# Reshaping a minibinder against a Spo0A-like protein

A phenylalanine, set beside a histidine on one of the target's helices, marks this site on the sporulation initiation factor Spo0A-like protein from Longibaculum muris. It belongs to a largely helical surface that mixes nonpolar side chains with charged ones, especially glutamates.

Target sequence: MFNIRKQCVINSIKEIAKREGMTVAEVQEHFRGVIEEVRTSDDPEQQAMYCKLFGRKTPTPEEFIYVLSKQTGKVRF

The starting design was a 77-residue minibinder with three helices.

Starting sequence: DEEDEEELEEIIEKLIDQLVSMVYERMKENADDDDDDDEEEIEALVRFYRNVLNALRRRMKKRKYKRVIIRVLYLLL

Computed backbone of the complex, before any changes:
């Protein structure tokens, strides 16, 4: 089942990369670094929160952003 | 150009604070009906978001990456 907000994230990353003269891969690589840092955090609170949001998985950069955007997204009418 | 970099950093700080505050407020709205432990959980999520955004900020210190961060923050808002 598709999710419009997730597709918007994918499209937005492509547009951001294009506008800033970066490849999508460059943007993704930076996010992968952030994801790994938080996934392997020594802080038990951070680990517990990671597990709540992502389980035992390593999300793609787009999935990571999508999940974060769900917590900040407003209720649609 | 170097003056622009300082301005971009100020914008990033403002947007991070704004986003973290929005996460806090939205979680408070959703959690009012349950129990006393919600506040600790909300604050843990807020700290997680701040940790993630600060990690992204540290990894993307170049000027063009600062514009990428700003665009991503607007995407999350």
């Amino acid at each position: 089942m598709f999710n419009i907000r997730k597709q918007c994230v994918i499209n937005s990353i492509k547009e951001i990369a294009k506008r800033e003269g970066m490849t999508v891969a460059e943007v993704q690589e930076h996010f992968r670094g952030v994801i790994e840092e938080v996934r392997t955090s020594d802080d038990p609170e951070q680990q517990a929160m990671y597990c709540k949001l992502f389980g035992r998985k390593t999300p793609t950069p787009e999935e990571f952003i999508y999940v974060l955007s769900k917590q900040t997204g407003k209720v649609r009418f | 150009d170097e003056e622009d970099e300082e301005e971009l950093e100020e914008i990033i700080e403002k947007l991070i604070d704004q986003l973290v505050s929005m996460v806090y407020e939205r979680m408070k709205e959703n959690a009012d009906d349950d129990d006393d432990d919600d506040e600790e959980e909300i604050e843990a999520l807020v700290r997680f978001y701040r940790n993630v955004l600060n990690a992204l900020r540290r990894r993307m210190k170049k000027r063009k990456y600062k514009r990428v961060i700003i665009r991503v923050l607007y995407l999350l808002l």

All structures and effects on binding described here were computed, and none has been checked by experiment. At each step, a script made several swaps in the template, meaning the best design so far. Swaps always refer to binder residues.

## Step 1: R26->Q / R47->W / R59->N / V68->K

These swaps were predicted to be harmful, and the starting design remained the template. On helix 2, W47 lost the salt bridge to target E45, while N59 replaced the one to target E37 with a hydrogen bond. Q26 on helix 1 scarcely reached target T72. On helix 3, K68 hydrogen-bonded to the backbone of target E20 but left target I16. Any of these losses could have mattered.

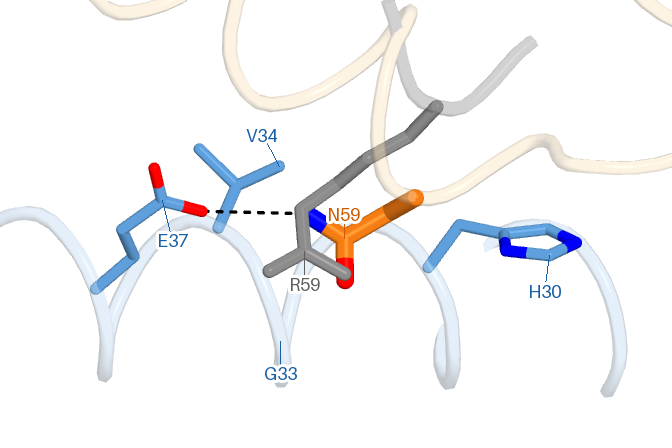
R59->N near target H30, G33, V34 and E37, with the old side chain gray, the new one orange and target residues blue. Throughout, dashed lines are the polar contacts of just the one model drawn; some don't hold up in repeat predictions, and the text doesn't count them.

## Step 2: R58->N / R59->K

The pair was predicted to be harmless but offered no gain, so it was not kept. N58 on helix 2 let go of target E37, whereas K59 retained its own salt bridge there and still lay against target G33 and V34. One positive partner for this glutamate may have been enough.

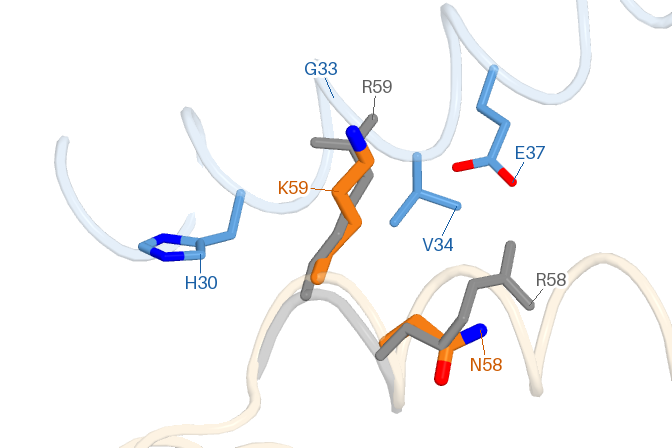
R58->N and R59->K beside target H30, G33, V34 and E37.

## Step 3: A44->T / A55->E

Predicted binding was about the same, and the template stood. On helix 2, T44 added contact with target M49 and a backbone hydrogen bond with target Q46. E55 put a negative charge beside target E37, which lost its salt bridges to binder R58 and R59. Either gains offset losses, or those bridges contributed little.

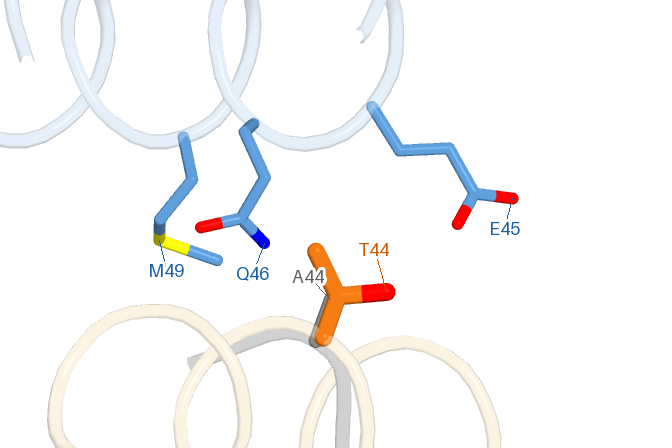
A44->T with target E45, Q46 and M49.

## Step 4: D1->N / F48->W

This variant was a better predicted binder and became the template. Binder F48 on helix 2 had sat among target V38, Q46, M49, Y50, L53 and F54. Tryptophan traded the V38 and Y50 contacts for target F64 and L68, and binder V52 also reached target L68. The larger ring plausibly filled this nonpolar pocket more fully. Binder position 1 had no lasting contact before or after, although neither swap was tested alone.

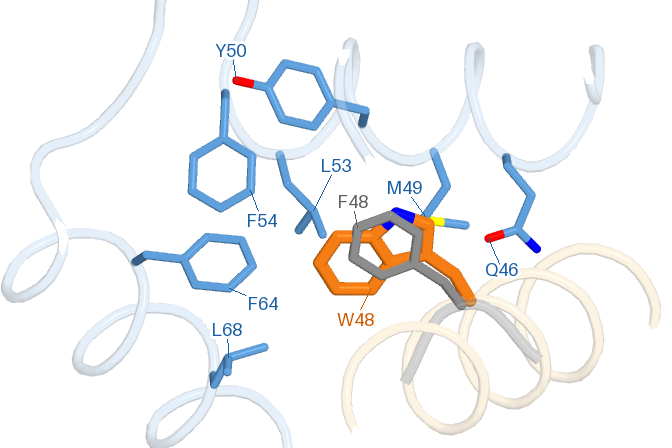
F48->W among target Q46, M49, Y50, L53, F54, F64 and L68.

## Step 5: E41->D / R47->K

Together these helix 2 swaps were predicted to be harmless, leaving the template unchanged. K47 preserved the salt bridge to target E45. The shorter D41 lost its bridge to target K52, suggesting that this charge pair was dispensable.

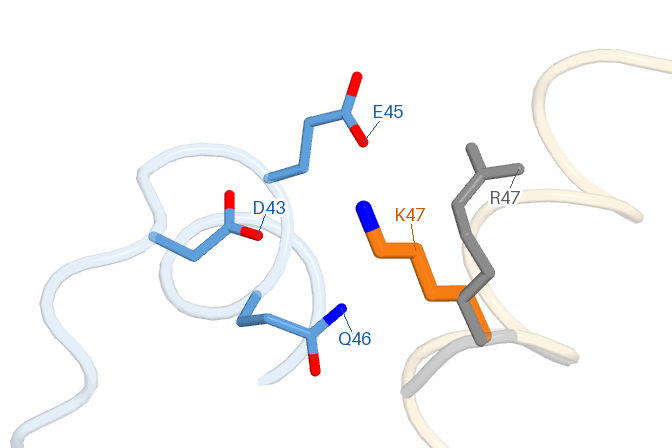
R47->K near target D43, E45 and Q46.

## Step 6: E41->Y / R71->Y

The tyrosines made little difference to predicted binding and were not adopted. Y41 exchanged a salt bridge for packing against target M49 and K52. On helix 3, Y71 still touched target I16, R19 and E20, but shed both arginine's attraction to E20 and its repulsion from R19. Those effects may have cancelled.

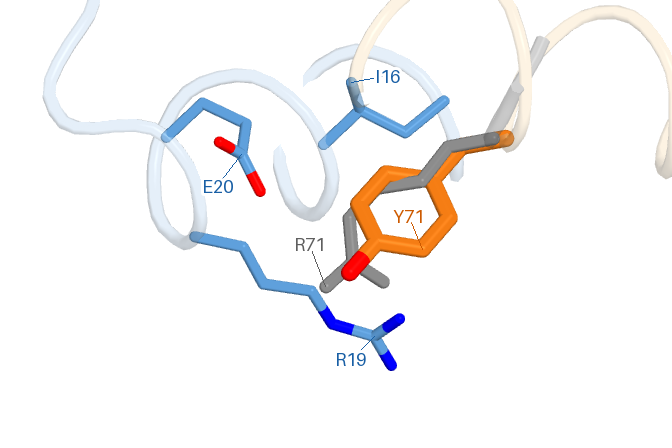
R71->Y alongside target I16, R19 and E20.

## Step 7: N30->H / L76->E

The result was a poorer predicted binder and was set aside. Near the end of helix 3, L76 had rested on target L68 and S69 and made a backbone hydrogen bond to target T72. Glutamate abandoned these for a hydrogen bond to target S12, and neighboring binder L75 lost its packing. A charge probably suited this partly nonpolar spot badly. Position 30 on helix 1 had no persistent target contact either way.

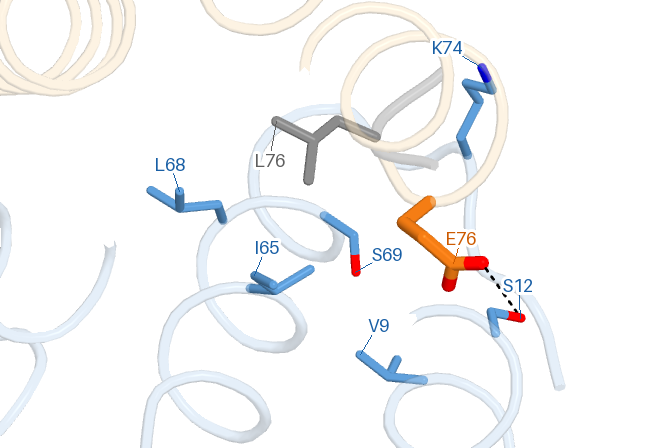
L76->E with target S12, I65, L68 and S69.

## Step 8: R26->Y / L56->M

This pair was predicted to be helpful and was carried forward. Y26 on helix 1 lay against target T72 and G73, as arginine had, and M56 on helix 2 kept leucine's partners, target F31 and V34. Elsewhere, binder M27 reached target Q71 and binder R67 formed a salt bridge with target E20, while binder W48 lost target F64. A flat ring or a flexible methionine may have fitted more snugly, but the contacts did not clearly explain the gain.

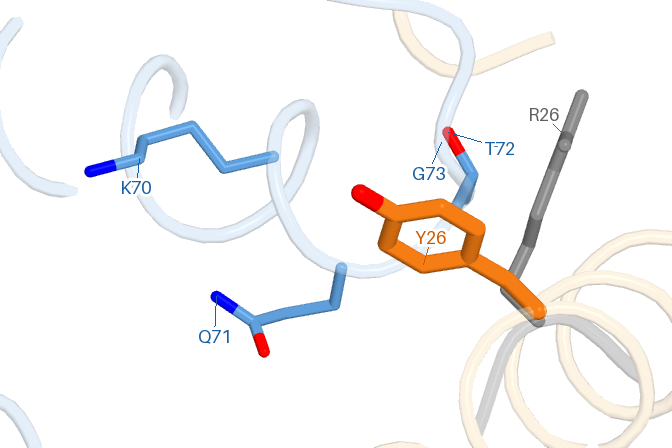
R26->Y beside target K70, Q71, T72 and G73.

## Step 9: E41->D / K64->A / Y65->F / L75->Q

The combination was a far poorer predicted binder and was dropped. On helix 3, Q75 gave up packing against target S12 and I16 for hydrogen bonds to target R5 and S69. A64 and F65 both lost target M22, and binder R71 came away from target I16 and R19. D41 again broke the bridge to target K52, but that had been tolerated in step 5, so disrupted helix 3 packing was the likelier cause.

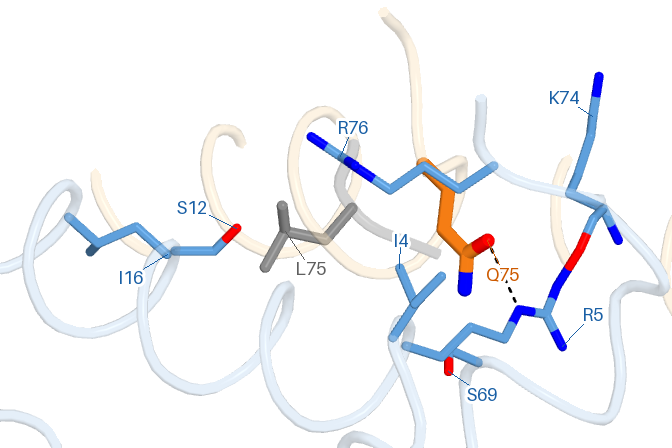
L75->Q among target R5, S12, I16 and S69.

## Step 10: E41->W / L45->M / R47->L / V52->I

These helix 2 swaps were predicted to be harmful, so the template stayed. W41 and L47 removed the salt bridges to target K52 and E45. M45 extended to target L53 and Q71, while I52 kept valine's partners, target V38, F64 and L68. Lost charge pairing or crowding by isoleucine could have been responsible; extra nonpolar bulk was no guarantee of improvement.

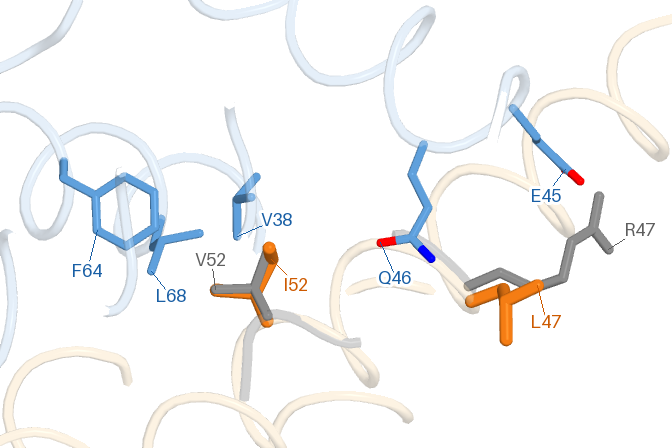
V52->I and R47->L with target V38, E45, Q46, F64 and L68.

## Step 11: M22->K / L45->M / M60->F / Y65->A

A better predicted binder emerged and became the template. In the loop after helix 2, M60 had only grazed target H30, whereas F60 settled against both H30 and F31, aromatic partners well suited to its ring. M45 kept target M49 and added L53 and Q71. K22 on helix 1 still touched target T72. A65 largely withdrew from target M22, which binder V68 now contacted, and binder I69 reached target F31.

Broader packing was a reasonable explanation, though no single swap could claim it. L45->M had made the same contacts in the poorer design of step 10.

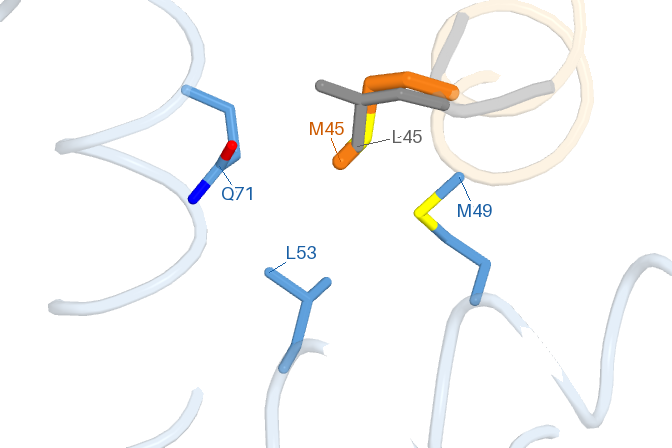
L45->M near target M49, L53 and Q71.

## Step 12: K64->R / R67->K

Exchanging these helix 3 residues was predicted to be harmless, and the template was retained. R64 kept the hydrogen bond to the backbone of target G21 and the contact with target M22, while K67 still leaned on target E20. Either positive side chain seemed to serve.

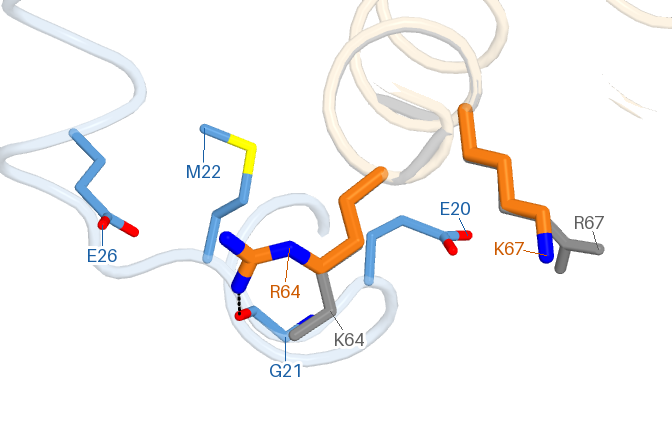
K64->R and R67->K beside target E20, G21 and M22.

## Step 13: Y26->F / I69->L

The variant was a comparable predicted binder and was not taken forward. F26 covered target Q71, T72 and G73 just as tyrosine did in the template, implying that the hydroxyl was unnecessary. On helix 3, L69 lost touch with target F31 at no evident net cost.

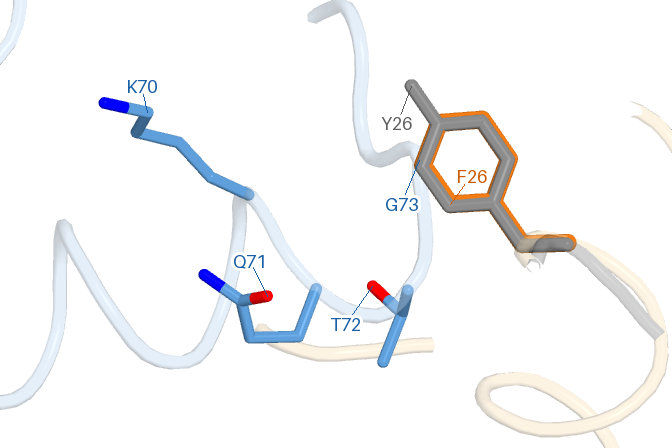
Y26->F with target K70, Q71, T72 and G73.

## Step 14: V72->R / L75->Y

This pair on helix 3 was predicted to be very harmful and was discarded. R72 left target F31 for E15 and I16, forming a salt bridge with E15 but approaching the positive target R19. Y75 lost leucine's packing against target S12, I16 and F77, along with the backbone hydrogen bond to target K74. Taken with step 9, this suggested that position 75 needed leucine's shape as well as its nonpolar character, although it was never changed alone.

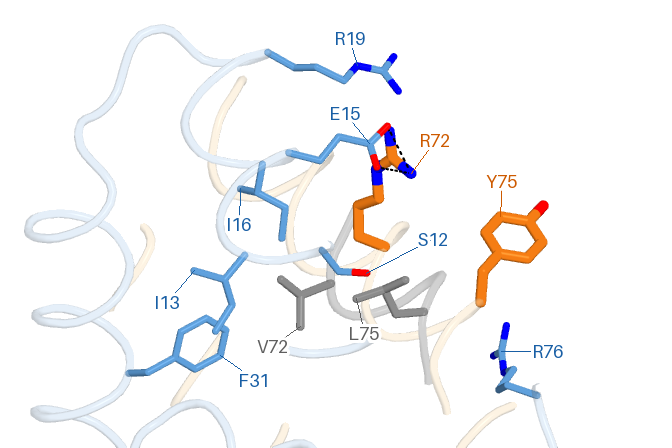
V72->R and L75->Y among target S12, E15, I16, R19 and F31.

## Step 15: A44->E / Y49->F

Predicted binding hardly moved with these helix 2 swaps, and neither was kept. E44 stayed against target E45 despite their like charges. F49 lost the hydrogen bond to the backbone of target L68 but still packed against L68 and Q71, adding T72. The ring apparently mattered more than its hydroxyl.

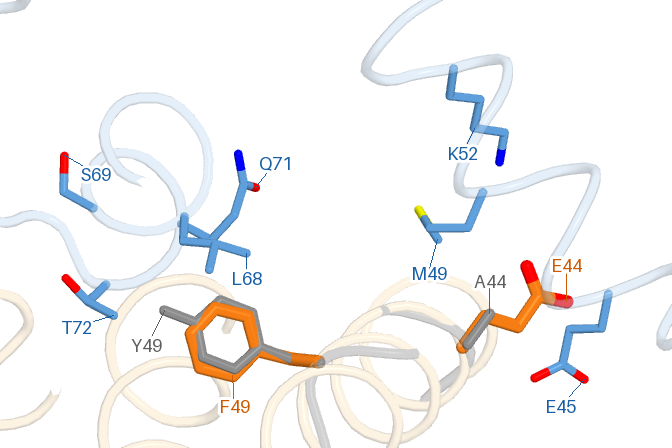
Y49->F and A44->E near target E45, L68, Q71 and T72.

## Step 16: V68->P / Y74->Q

These swaps gave a poorer predicted binder, and the template held. P68 retained target E20 and M22 but lost I16 and V27, and nearby binder K64, R67 and I69 also lost packing. Proline lacks the backbone NH that a helix uses for hydrogen bonding, so it may have distorted helix 3. Q74 gave up only a glancing contact with target K74.

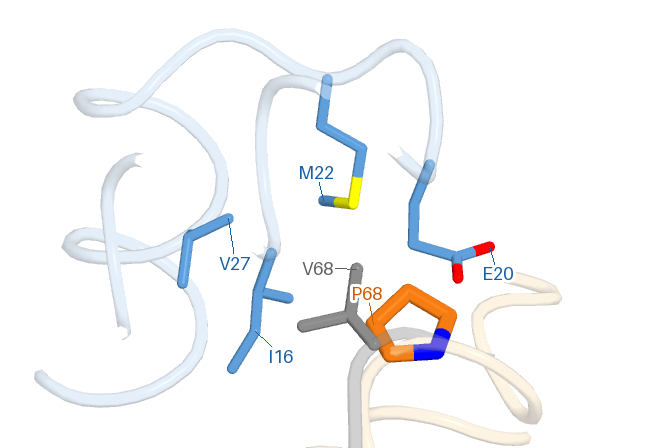
V68->P with target I16, E20, M22 and V27.

## The final design

The best design was the template from step 11, a far better predicted binder than the start, with a confidently modeled interface. It carried D1->N / M22->K / R26->Y / L45->M / F48->W / L56->M / M60->F / Y65->A.

Final sequence: NEEDEEELEEIIEKLIDQLVSKVYEYMKENADDDDDDDEEEIEAMVRWYRNVLNAMRRRFKKRKAKRVIIRVLYLLL

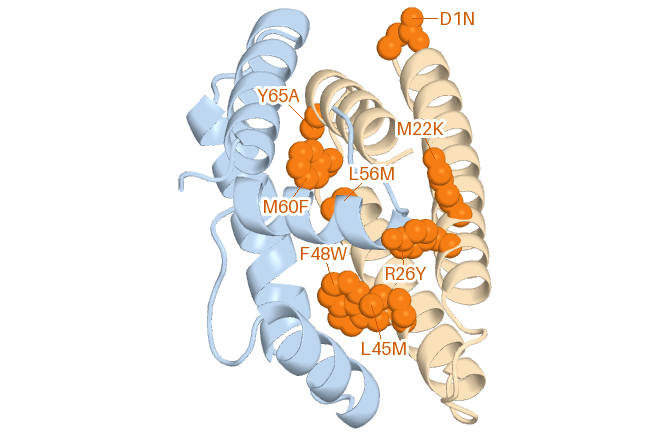
The final complex, with the target pale blue, the binder pale orange and side chains that differ from the start as orange spheres.

## What this target wants from a binder

The predictions favored well-fitted nonpolar packing along binder helix 2: tryptophan at 48 in the pocket around target M49, L53 and F54, flanked by methionine at 45, an aromatic ring at 49 and valine at 52. The better designs also placed binder M56 and F60 against target F31, and an aromatic residue at 26 over target T72. Because swaps came in groups, these individual preferences remain inferences.

On helix 3, the predictions favored keeping the aliphatic V68, V72, L75 and L76. Every variant that replaced one of them, whether with a charge, a polar group, a large ring or proline, was a poorer predicted binder, making those the changes to avoid.

Charged binder positions 41, 58, 64, 67 and 71 were more forgiving. Even so, the predictions favored retaining arginine or lysine at 47, facing target E45, and more tentatively at 59, facing target E37. New hydrogen bonds or salt bridges did not rescue the designs that gave up packing at those aliphatic helix 3 positions.